The chemical problem at this site is that the target presents a helical surface where greasy patches, acids and bases sit side by side, so a binder has to bury oily side chains and also place each charge opposite its partner. The target is a lysozyme inhibitor LprI-like N-terminal domain-containing protein, and the binder is a nanobody that reaches it with three loops, CDR1 to CDR3. Every structure and every binding effect described here is computed, not measured in a lab.

The target sequence, possibly one domain of the full protein: MESHKNTLRGILTVIIIALSSYGTFAQSQTAANIQAGSSYEKADRELNLVYKQILIDYAKQPLFIKKFKIAQRLWVQLRNAELGAKFPETGSYGSAQPMCKSGYLEQLTRERTKFLRVWLTGIQEGDVCSGSVKTK

The starting nanobody: QVQLQESGGGLVQAGGSLRLSCAASGTNIEFYRMGWYRQAPGKEREFVATILFGGGTSYADSVKGRFTISRDNAKNTVYLQMNSLKPEDTAVYYCAVNQYGLPDDIYWGQGTQVTVSS

Backbone model:
């Protein structure tokens, strides 16, 4: 009687813990997907702020502005193509796929922002390769 | 070229429901945030709802709890479920996408009329 009662308590405890862990895991993955999406959107907003500031700072250089807009439009298409190449098959990663896609987009986006910031910070005076980048 | 075609508008009594659809072509909507906007006569176009890449949504305060944006990537279509409609919701509703993430590259649909009578 005592052994069966303890066994039943153990089984119920394991079931409750497993269900709680499963529910927590599922809720945690949904929250992780949304959080990763939000982090990507923050990186995308930062890129667009840098991009817009470059358009403002260089507004008196219309040839640069024209070519710079072309470059950025092509880069966005490249970002999307790289995501497609990284995750070519729909549904292959189950419930975590949105988190993984967002993380990869964030990585690519932050790298582009770093690359573009050179136009805002400028290049050392006397650099013969500065091109359109302003001197600091 | 990007094309957005809205449908599902019409005349409905206050308290009723409508479901708007926006079928996209020339772009894959999975990659971009999608949005619904509306314009009442004599007013500026205003934000209604958006859905982000990761599935997060945001709504104008005036529609929270009544409207739901959703997306079907396989059909390349975004939806706006509008419940508990009010005469103040009367407007032309537009679907929009910012395909390149650039501030000046917003593509708009032609719009669908929603009229809510009392």

Numbering simply runs along each chain as shown. The target's acids here are E41 and D44, its bases include K52, R73 and K101, and Y40, Y51, L83 and L105 offer greasy or aromatic surface. In the starting model, the binder's CDR1 pairs E30 with target K101 and R33 with target D44. F53 in CDR2 packs against target Y40, L83, K101 and L105, while Y100, L102, P103 and D105 in CDR3 cover the stretch from Y51 to Q77.

The first design makes two CDR1 substitutions, Y32N and R33K. Together they are predicted to improve binding, so this design becomes the parent. Y32 gives up a hydrogen bond to target N80, and N32 finds no steady partner. K33 keeps the salt bridge to D44, as expected when one positive side chain replaces another. The pose shifts: E30 loses K101 and F31 loses its packing, while L52 gains Y40 and D44. That extra greasy contact may be what helps.

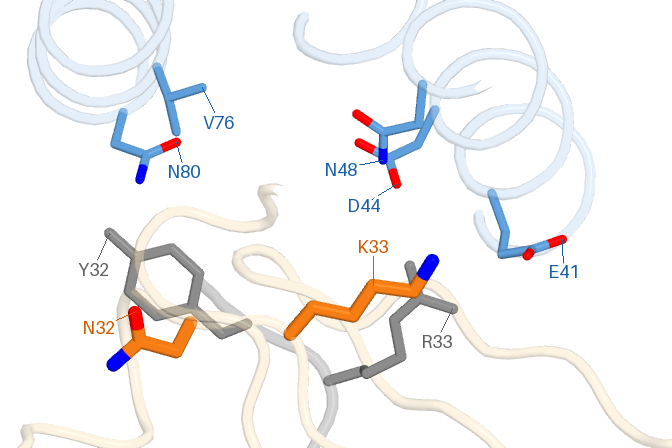
Close-up of Y32N and R33K, with the old side chains gray, the new ones orange and the target's E41, D44, N48, V76 and N80 blue. Each close-up shows one of several predicted models, with close polar atoms joined by dashes; only those that persist from model to model count as bonds in the text.

Next come S58G in CDR2 and Y100I in CDR3. Predicted binding is far weaker, and the parent stays. S58 hydrogen-bonds to target E41 and packs on it; Y100 packs on R73, V76 and Q77. The model of the variant is too uncertain to show what replaces these contacts. Isoleucine has neither the ring nor the hydroxyl of tyrosine, which is a plausible part of the loss.

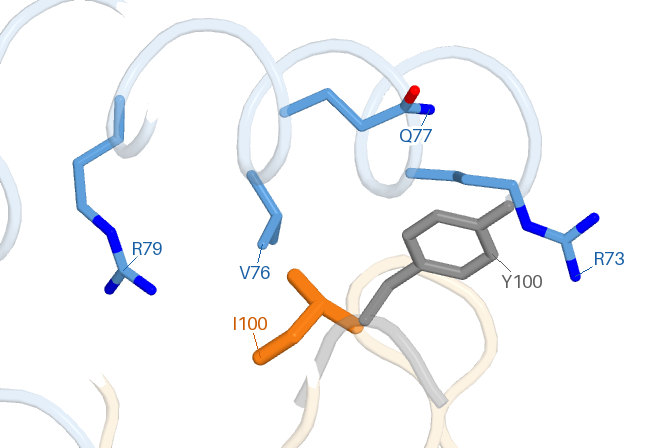
Close-up of Y100I laid onto the earlier design's pose, near target R73, V76, Q77 and R79.

Another design pairs L52Y in CDR2 with Q99E in CDR3. It is predicted to be very harmful, so the parent is unchanged. L52 packs on target Y40, E41 and D44, whereas Q99 has no steady contact to lose. No reliable placement emerges for the new side chains. Tyrosine is much bulkier than leucine and may not fit the same space, though Q99E could also contribute.

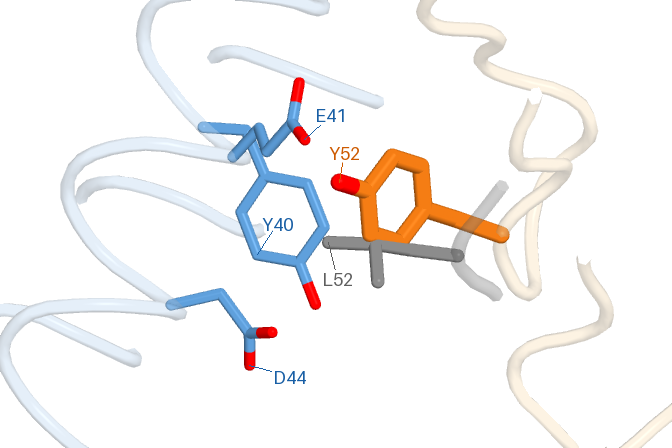
Close-up of L52Y, near target Y40, E41 and D44.

With F31S in CDR1 and T50H in CDR2, the change is predicted to be harmless: binding comes out about the same, and the parent is kept. Residue 31 only grazes target N80 before and after. H50 keeps T50's packing on E41 and adds a hydrogen bond to it, but K33 loses its salt bridge with D44 and S58 its hydrogen bond to E41. The polar gain and losses may roughly cancel.

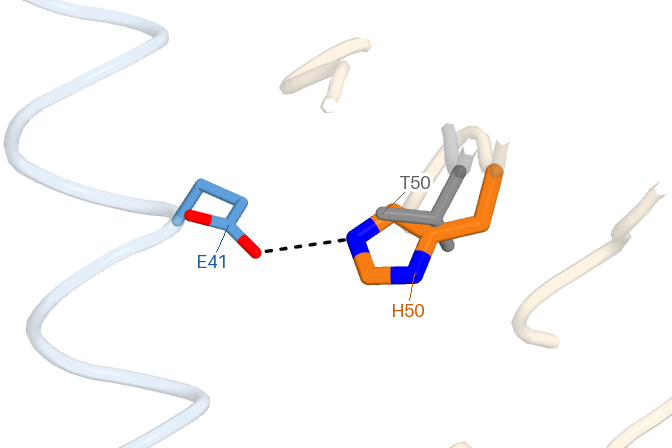
Close-up of T50H, near target E41.

The substitutions T57H in CDR2 and P103E in CDR3 are predicted to impair binding, and the parent stands. Position 57 makes the same slight contact with target G37, S38 and E41 either way. P103 packs on N48, Y51 and K52, while E103 merely brushes N48 and K52. Replacing a compact, nonpolar ring with a charged chain probably costs the greasy contact with Y51, and no salt bridge to K52 appears in return.

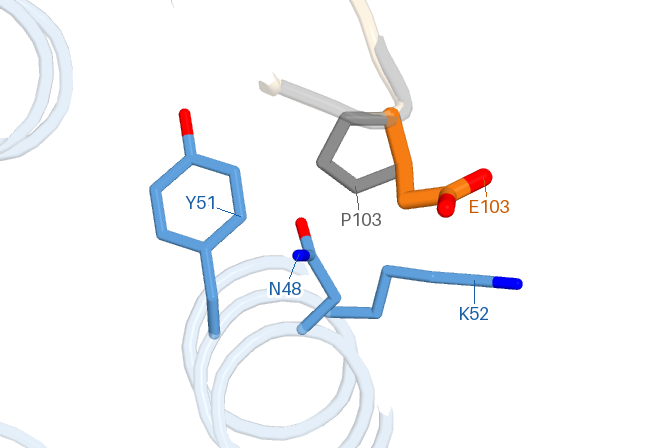
Close-up of P103E, near target N48, Y51 and K52.

What about L52S in CDR2 with I106V in CDR3? The pair is predicted to diminish binding severely, leaving the parent in place. L52 packs on Y40, E41 and D44, and I106 touches nothing steadily. The variant's pose cannot be trusted, so its contacts are unknown. Serine is smaller than leucine and also polar, which makes it a poor stand-in for a greasy side chain here.

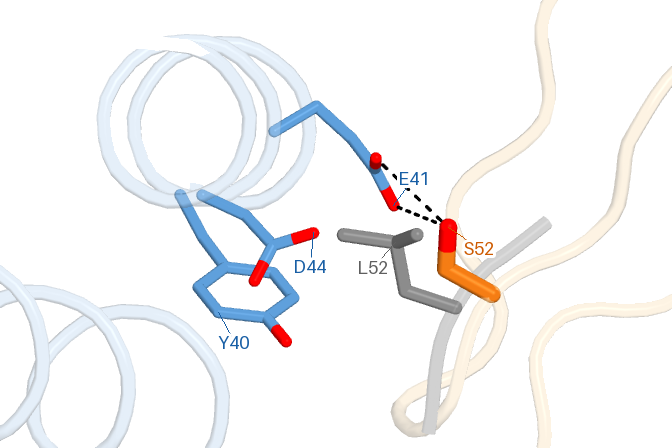
Close-up of L52S, near target Y40, E41 and D44.

S58N in CDR2 and N98L in CDR3 follow. Predicted binding is far stronger, and this design is the new parent. Neither new residue holds a steady contact, and S58's hydrogen bond to E41 is gone. The pose shifts instead: E30 regains its salt bridge with K101 and F31 packs on N80 and L83, while K33 lets go of D44 and L52 of Y40 and D44. The contacts don't fully explain so large a gain, since the first design improved while losing those same E30 and F31 contacts.

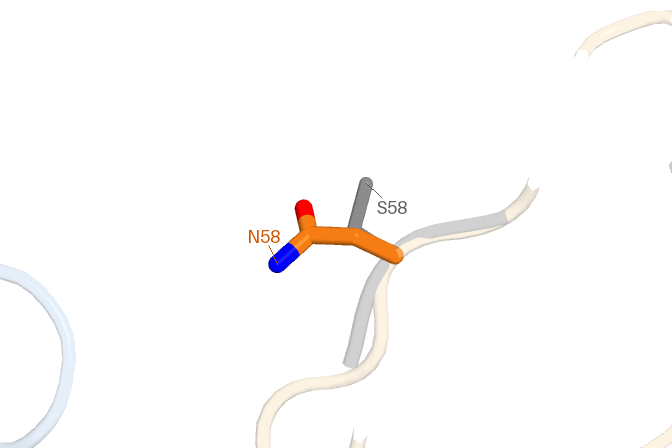
Close-up of S58N with the old binder laid onto the new pose, where no target residue is close enough to be drawn.

Two CDR3 substitutions, G101L and D104T, are tried on this parent. They are predicted to be very harmful, and the parent remains. The backbone of G101 hydrogen-bonds to target D44 and Q72; L101 packs on V76 and Q77 instead. D104 lightly touches Y51, K52 and L55, and T104 has no steady contact. Y100 also loses its contacts with Y40, E41 and D44. A large side chain where glycine has none may push the loop out of place.

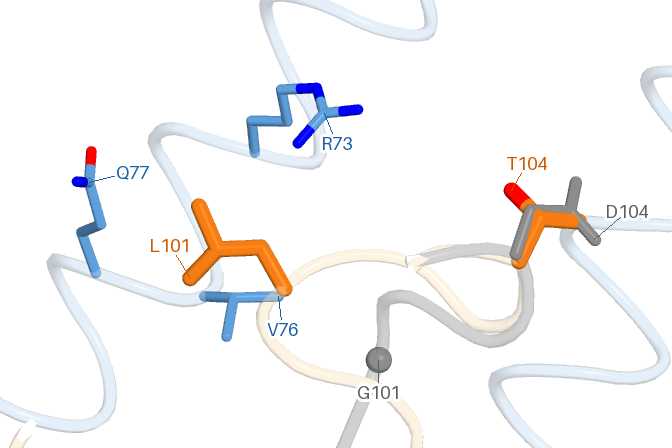
Close-up of G101L and D104T with the old binder laid onto the new pose, near target R73, V76 and Q77.

G101K and P103L alter the same loop. This design is predicted to bind far more weakly, so the parent carries on. At stake are G101's backbone hydrogen bonds to D44 and Q72 and P103's packing on N48, Y51 and K52. The model gives no dependable view of the replacements. Lysine, like leucine before it, puts bulk where glycine has no side chain, but the two substitutions cannot be separated.

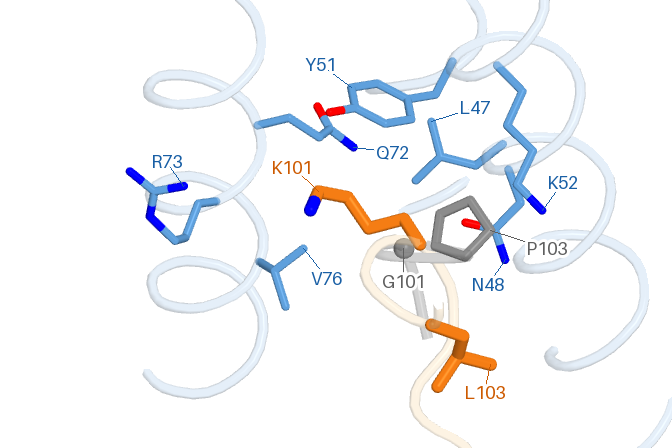
Close-up of G101K and P103L, near target L47, N48, Y51, K52, Q72, R73 and V76.

The next pair is K33V in CDR1 and G54L in CDR2. It is predicted to impair binding badly, and the parent holds. In this parent K33 forms a salt bridge with target E41, and V33 reaches nothing steadily. L54 does pick up packing on P98, but the pose moves and F53 loses K101. Valine has no charge to offer an acid, which probably accounts for part of the drop.

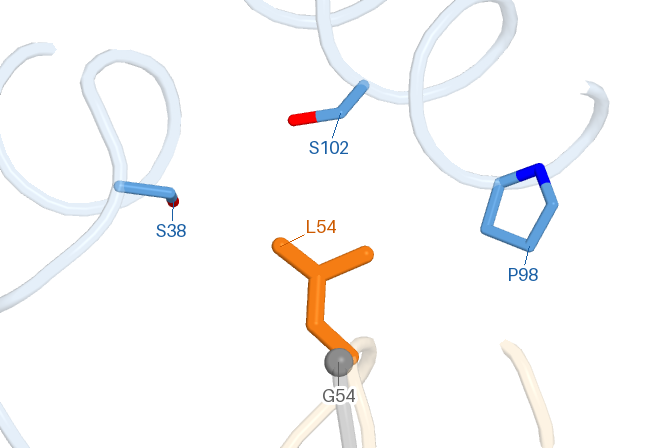
Close-up of G54L with the old binder laid onto the new pose, near target S38, P98 and S102.

E30Y in CDR1 is combined with Y100E in CDR3. Predicted binding is far weaker, and the parent is retained. E30 pairs with K101. Y100 packs on Y40 and D44, hydrogen-bonds to E41 and makes a backbone hydrogen bond to R79. No trustworthy pose is found for the variant. Placing a glutamate beside target E41 and D44 sets like charges against each other, a likely penalty.

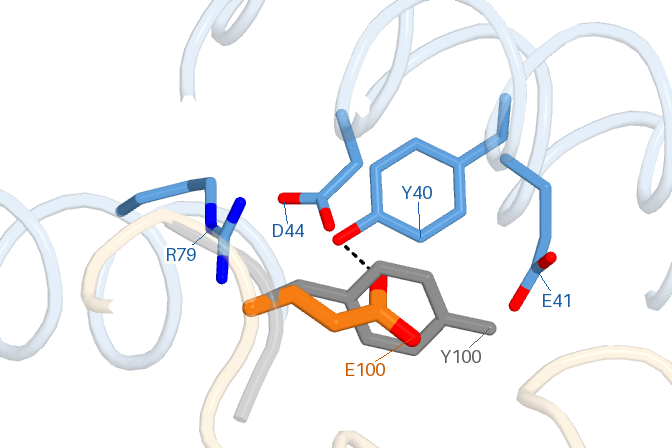
Close-up of Y100E, near target Y40, E41, D44 and R79.

L102I and P103L, both in CDR3, look conservative. They are nonetheless predicted to be very harmful, and the parent stays. I102 keeps R73 and V76 but loses Q72; L103 keeps N48 and K52 but loses Y51. All four side chains are greasy, so shape may matter more than polarity, yet these modest contact losses don't account for the size of the effect.

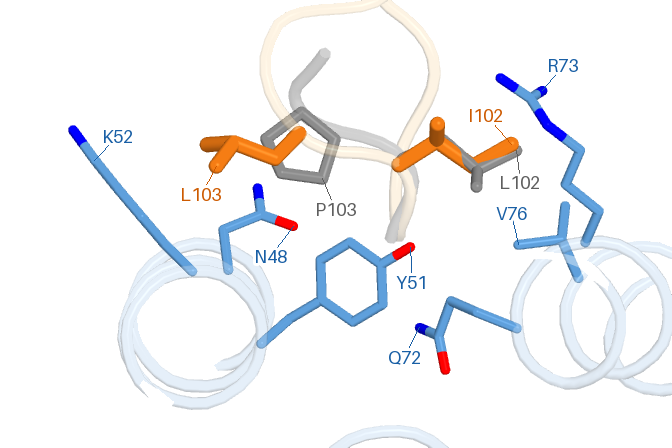
Close-up of L102I and P103L, near target N48, Y51, K52, Q72, R73 and V76.

F31L in CDR1 and L52A in CDR2 both trim a greasy side chain. The pair is predicted to boost binding, and it becomes the parent. L31 still packs on N80 but gives up L83, and A52 only skims E41, where L52 packs on it. In exchange, Y100 gains packing on E41. The smaller side chains may leave room for that tyrosine, though the model doesn't show which substitution matters.

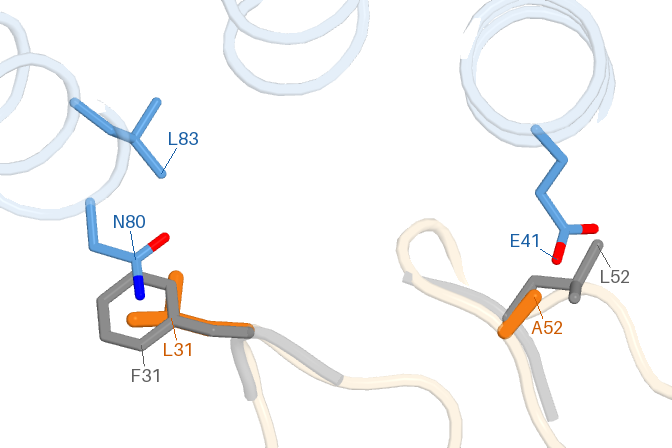
Close-up of F31L and L52A, near target E41, N80 and L83.

On the new parent, G56L in CDR2 joins D105G in CDR3. The result is predicted to bind more weakly, so the parent is not replaced. L56 gains little, grazing I34 and S38 where G56 grazes I34 alone. D105 makes a salt bridge with target R73, and G105 has no side chain to make one. The lost charge pair is the likeliest cost.

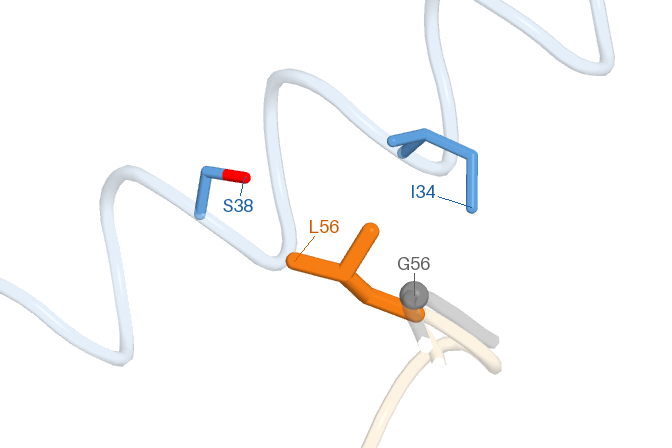
Close-up of G56L, near target I34 and S38.

Y100H and G101K sit side by side in CDR3. Together they are predicted to diminish binding greatly, and the parent persists. Y100 packs on Y40, E41 and D44, with hydrogen bonds to E41 and, through its backbone, R79; G101 contributes backbone hydrogen bonds to D44 and Q72. The variant has no reliable pose. Histidine's smaller, more polar ring probably covers less greasy surface than tyrosine's.

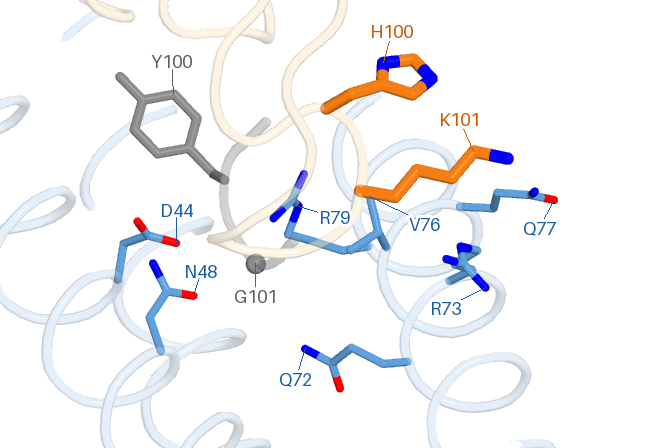
Close-up of Y100H and G101K laid onto the earlier design's pose, near target D44, N48, Q72, R73, V76, Q77 and R79.

Y100F with L102I is a subtler CDR3 test. It too is predicted to be very harmful, and the parent is unchanged. F100 keeps all of tyrosine's packing and its backbone hydrogen bond to R79, but without the hydroxyl it loses the hydrogen bond to E41. I102 loses Q72, and D105 drops its salt bridge with R73. The missing hydroxyl may matter, but L102I clouds the comparison.

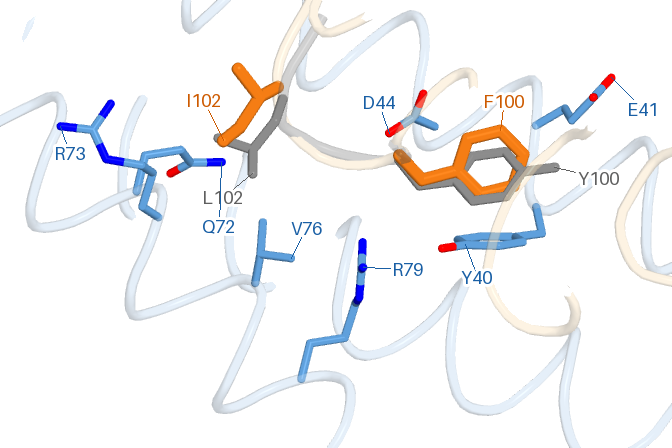
Close-up of Y100F and L102I, near target Y40, E41, D44, Q72, R73, V76 and R79.

P103N and D104P change the tip of CDR3. Predicted binding is much weaker, and the parent is kept. N103 holds N48 but loses Y51 and K52. D104 makes a salt bridge with K52, while P104 just brushes it. Proline carries no charge to pair with lysine, and asparagine is a polar replacement for a greasy residue, so either substitution could hurt.

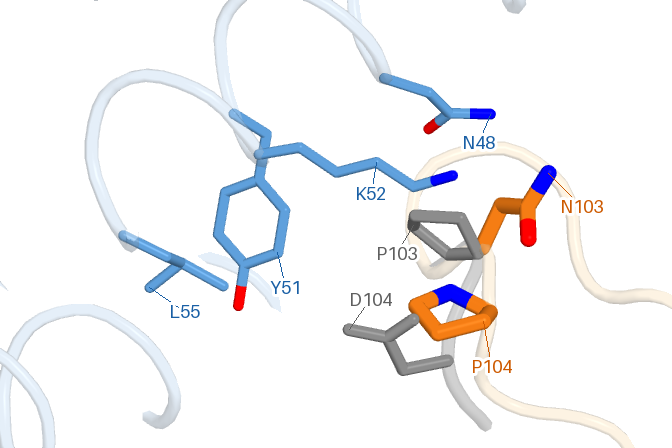
Close-up of P103N and D104P, near target N48, Y51, K52 and L55.

Last, G101S comes with P103R. The design is predicted to be very harmful, so the parent stands. S101 keeps the backbone hydrogen bond to D44 and adds hydrogen bonds to D44 and R79, but R103 packs only on N48. Y100 loses its hydrogen bonds to E41 and R79, and L102 loses Q72. A positive arginine near target K52 is probably unwelcome, and even serine's small side chain may disturb the loop at 101.

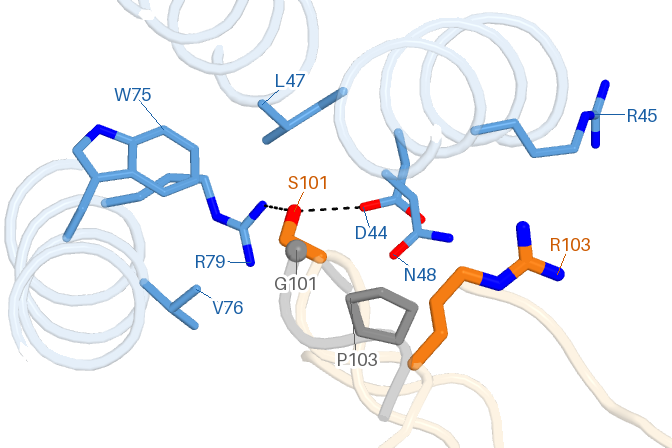
Close-up of G101S and P103R, near target D44, R45, L47, N48, W75, V76 and R79.

The best design overall is therefore the one that adds F31L and L52A to Y32N, R33K, S58N and N98L. Its predicted binding is far stronger than the starting nanobody's, with a confidently modelled interface, though whether it binds in reality is unknown.

The final sequence: QVQLQESGGGLVQAGGSLRLSCAASGTNIELNKMGWYRQAPGKEREFVATIAFGGGTNYADSVKGRFTISRDNAKNTVYLQMNSLKPEDTAVYYCAVLQYGLPDDIYWGQGTQVTVSS

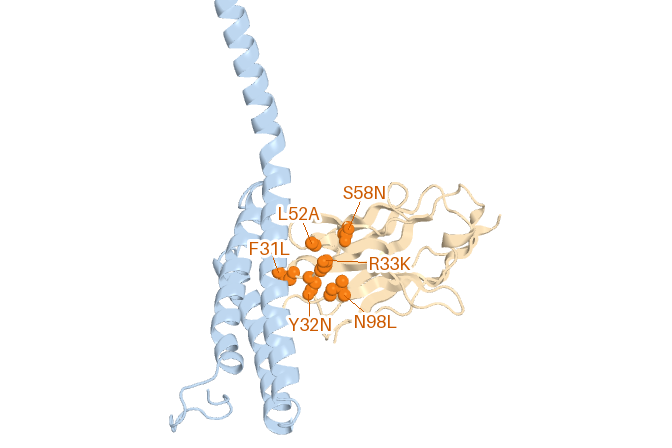
The whole final complex, with the target pale blue, the binder pale orange and the side chains that differ from the start shown as orange spheres.

What this target wants, according to the predictions, is a CDR3 left largely alone. At 100 they favor tyrosine, which combines an aromatic ring against Y40 with a hydrogen bond to E41; isoleucine, glutamate, histidine and phenylalanine all come with large losses. At 101 they favor glycine, since leucine, lysine and serine all fare badly. Leucine at 102 and proline at 103 suit the greasy and mixed surface from N48 to V76, and aspartates at 104 and 105 answer K52 and R73. Each of these substitutions was made alongside another, so the blame at any one position stays uncertain.

Around that core, the predictions favor a positive side chain at 33 facing E41 and D44, and an acid at 30 facing K101. F53, never varied, supplies greasy contact with Y40 and L105. Position 52 seems to tolerate a small nonpolar alanine better than tyrosine or serine, and 31 accepts leucine, though these results also come from paired substitutions. The things to avoid are bulk at 101, acids next to E41 and D44, and the loss of charges that already have a partner.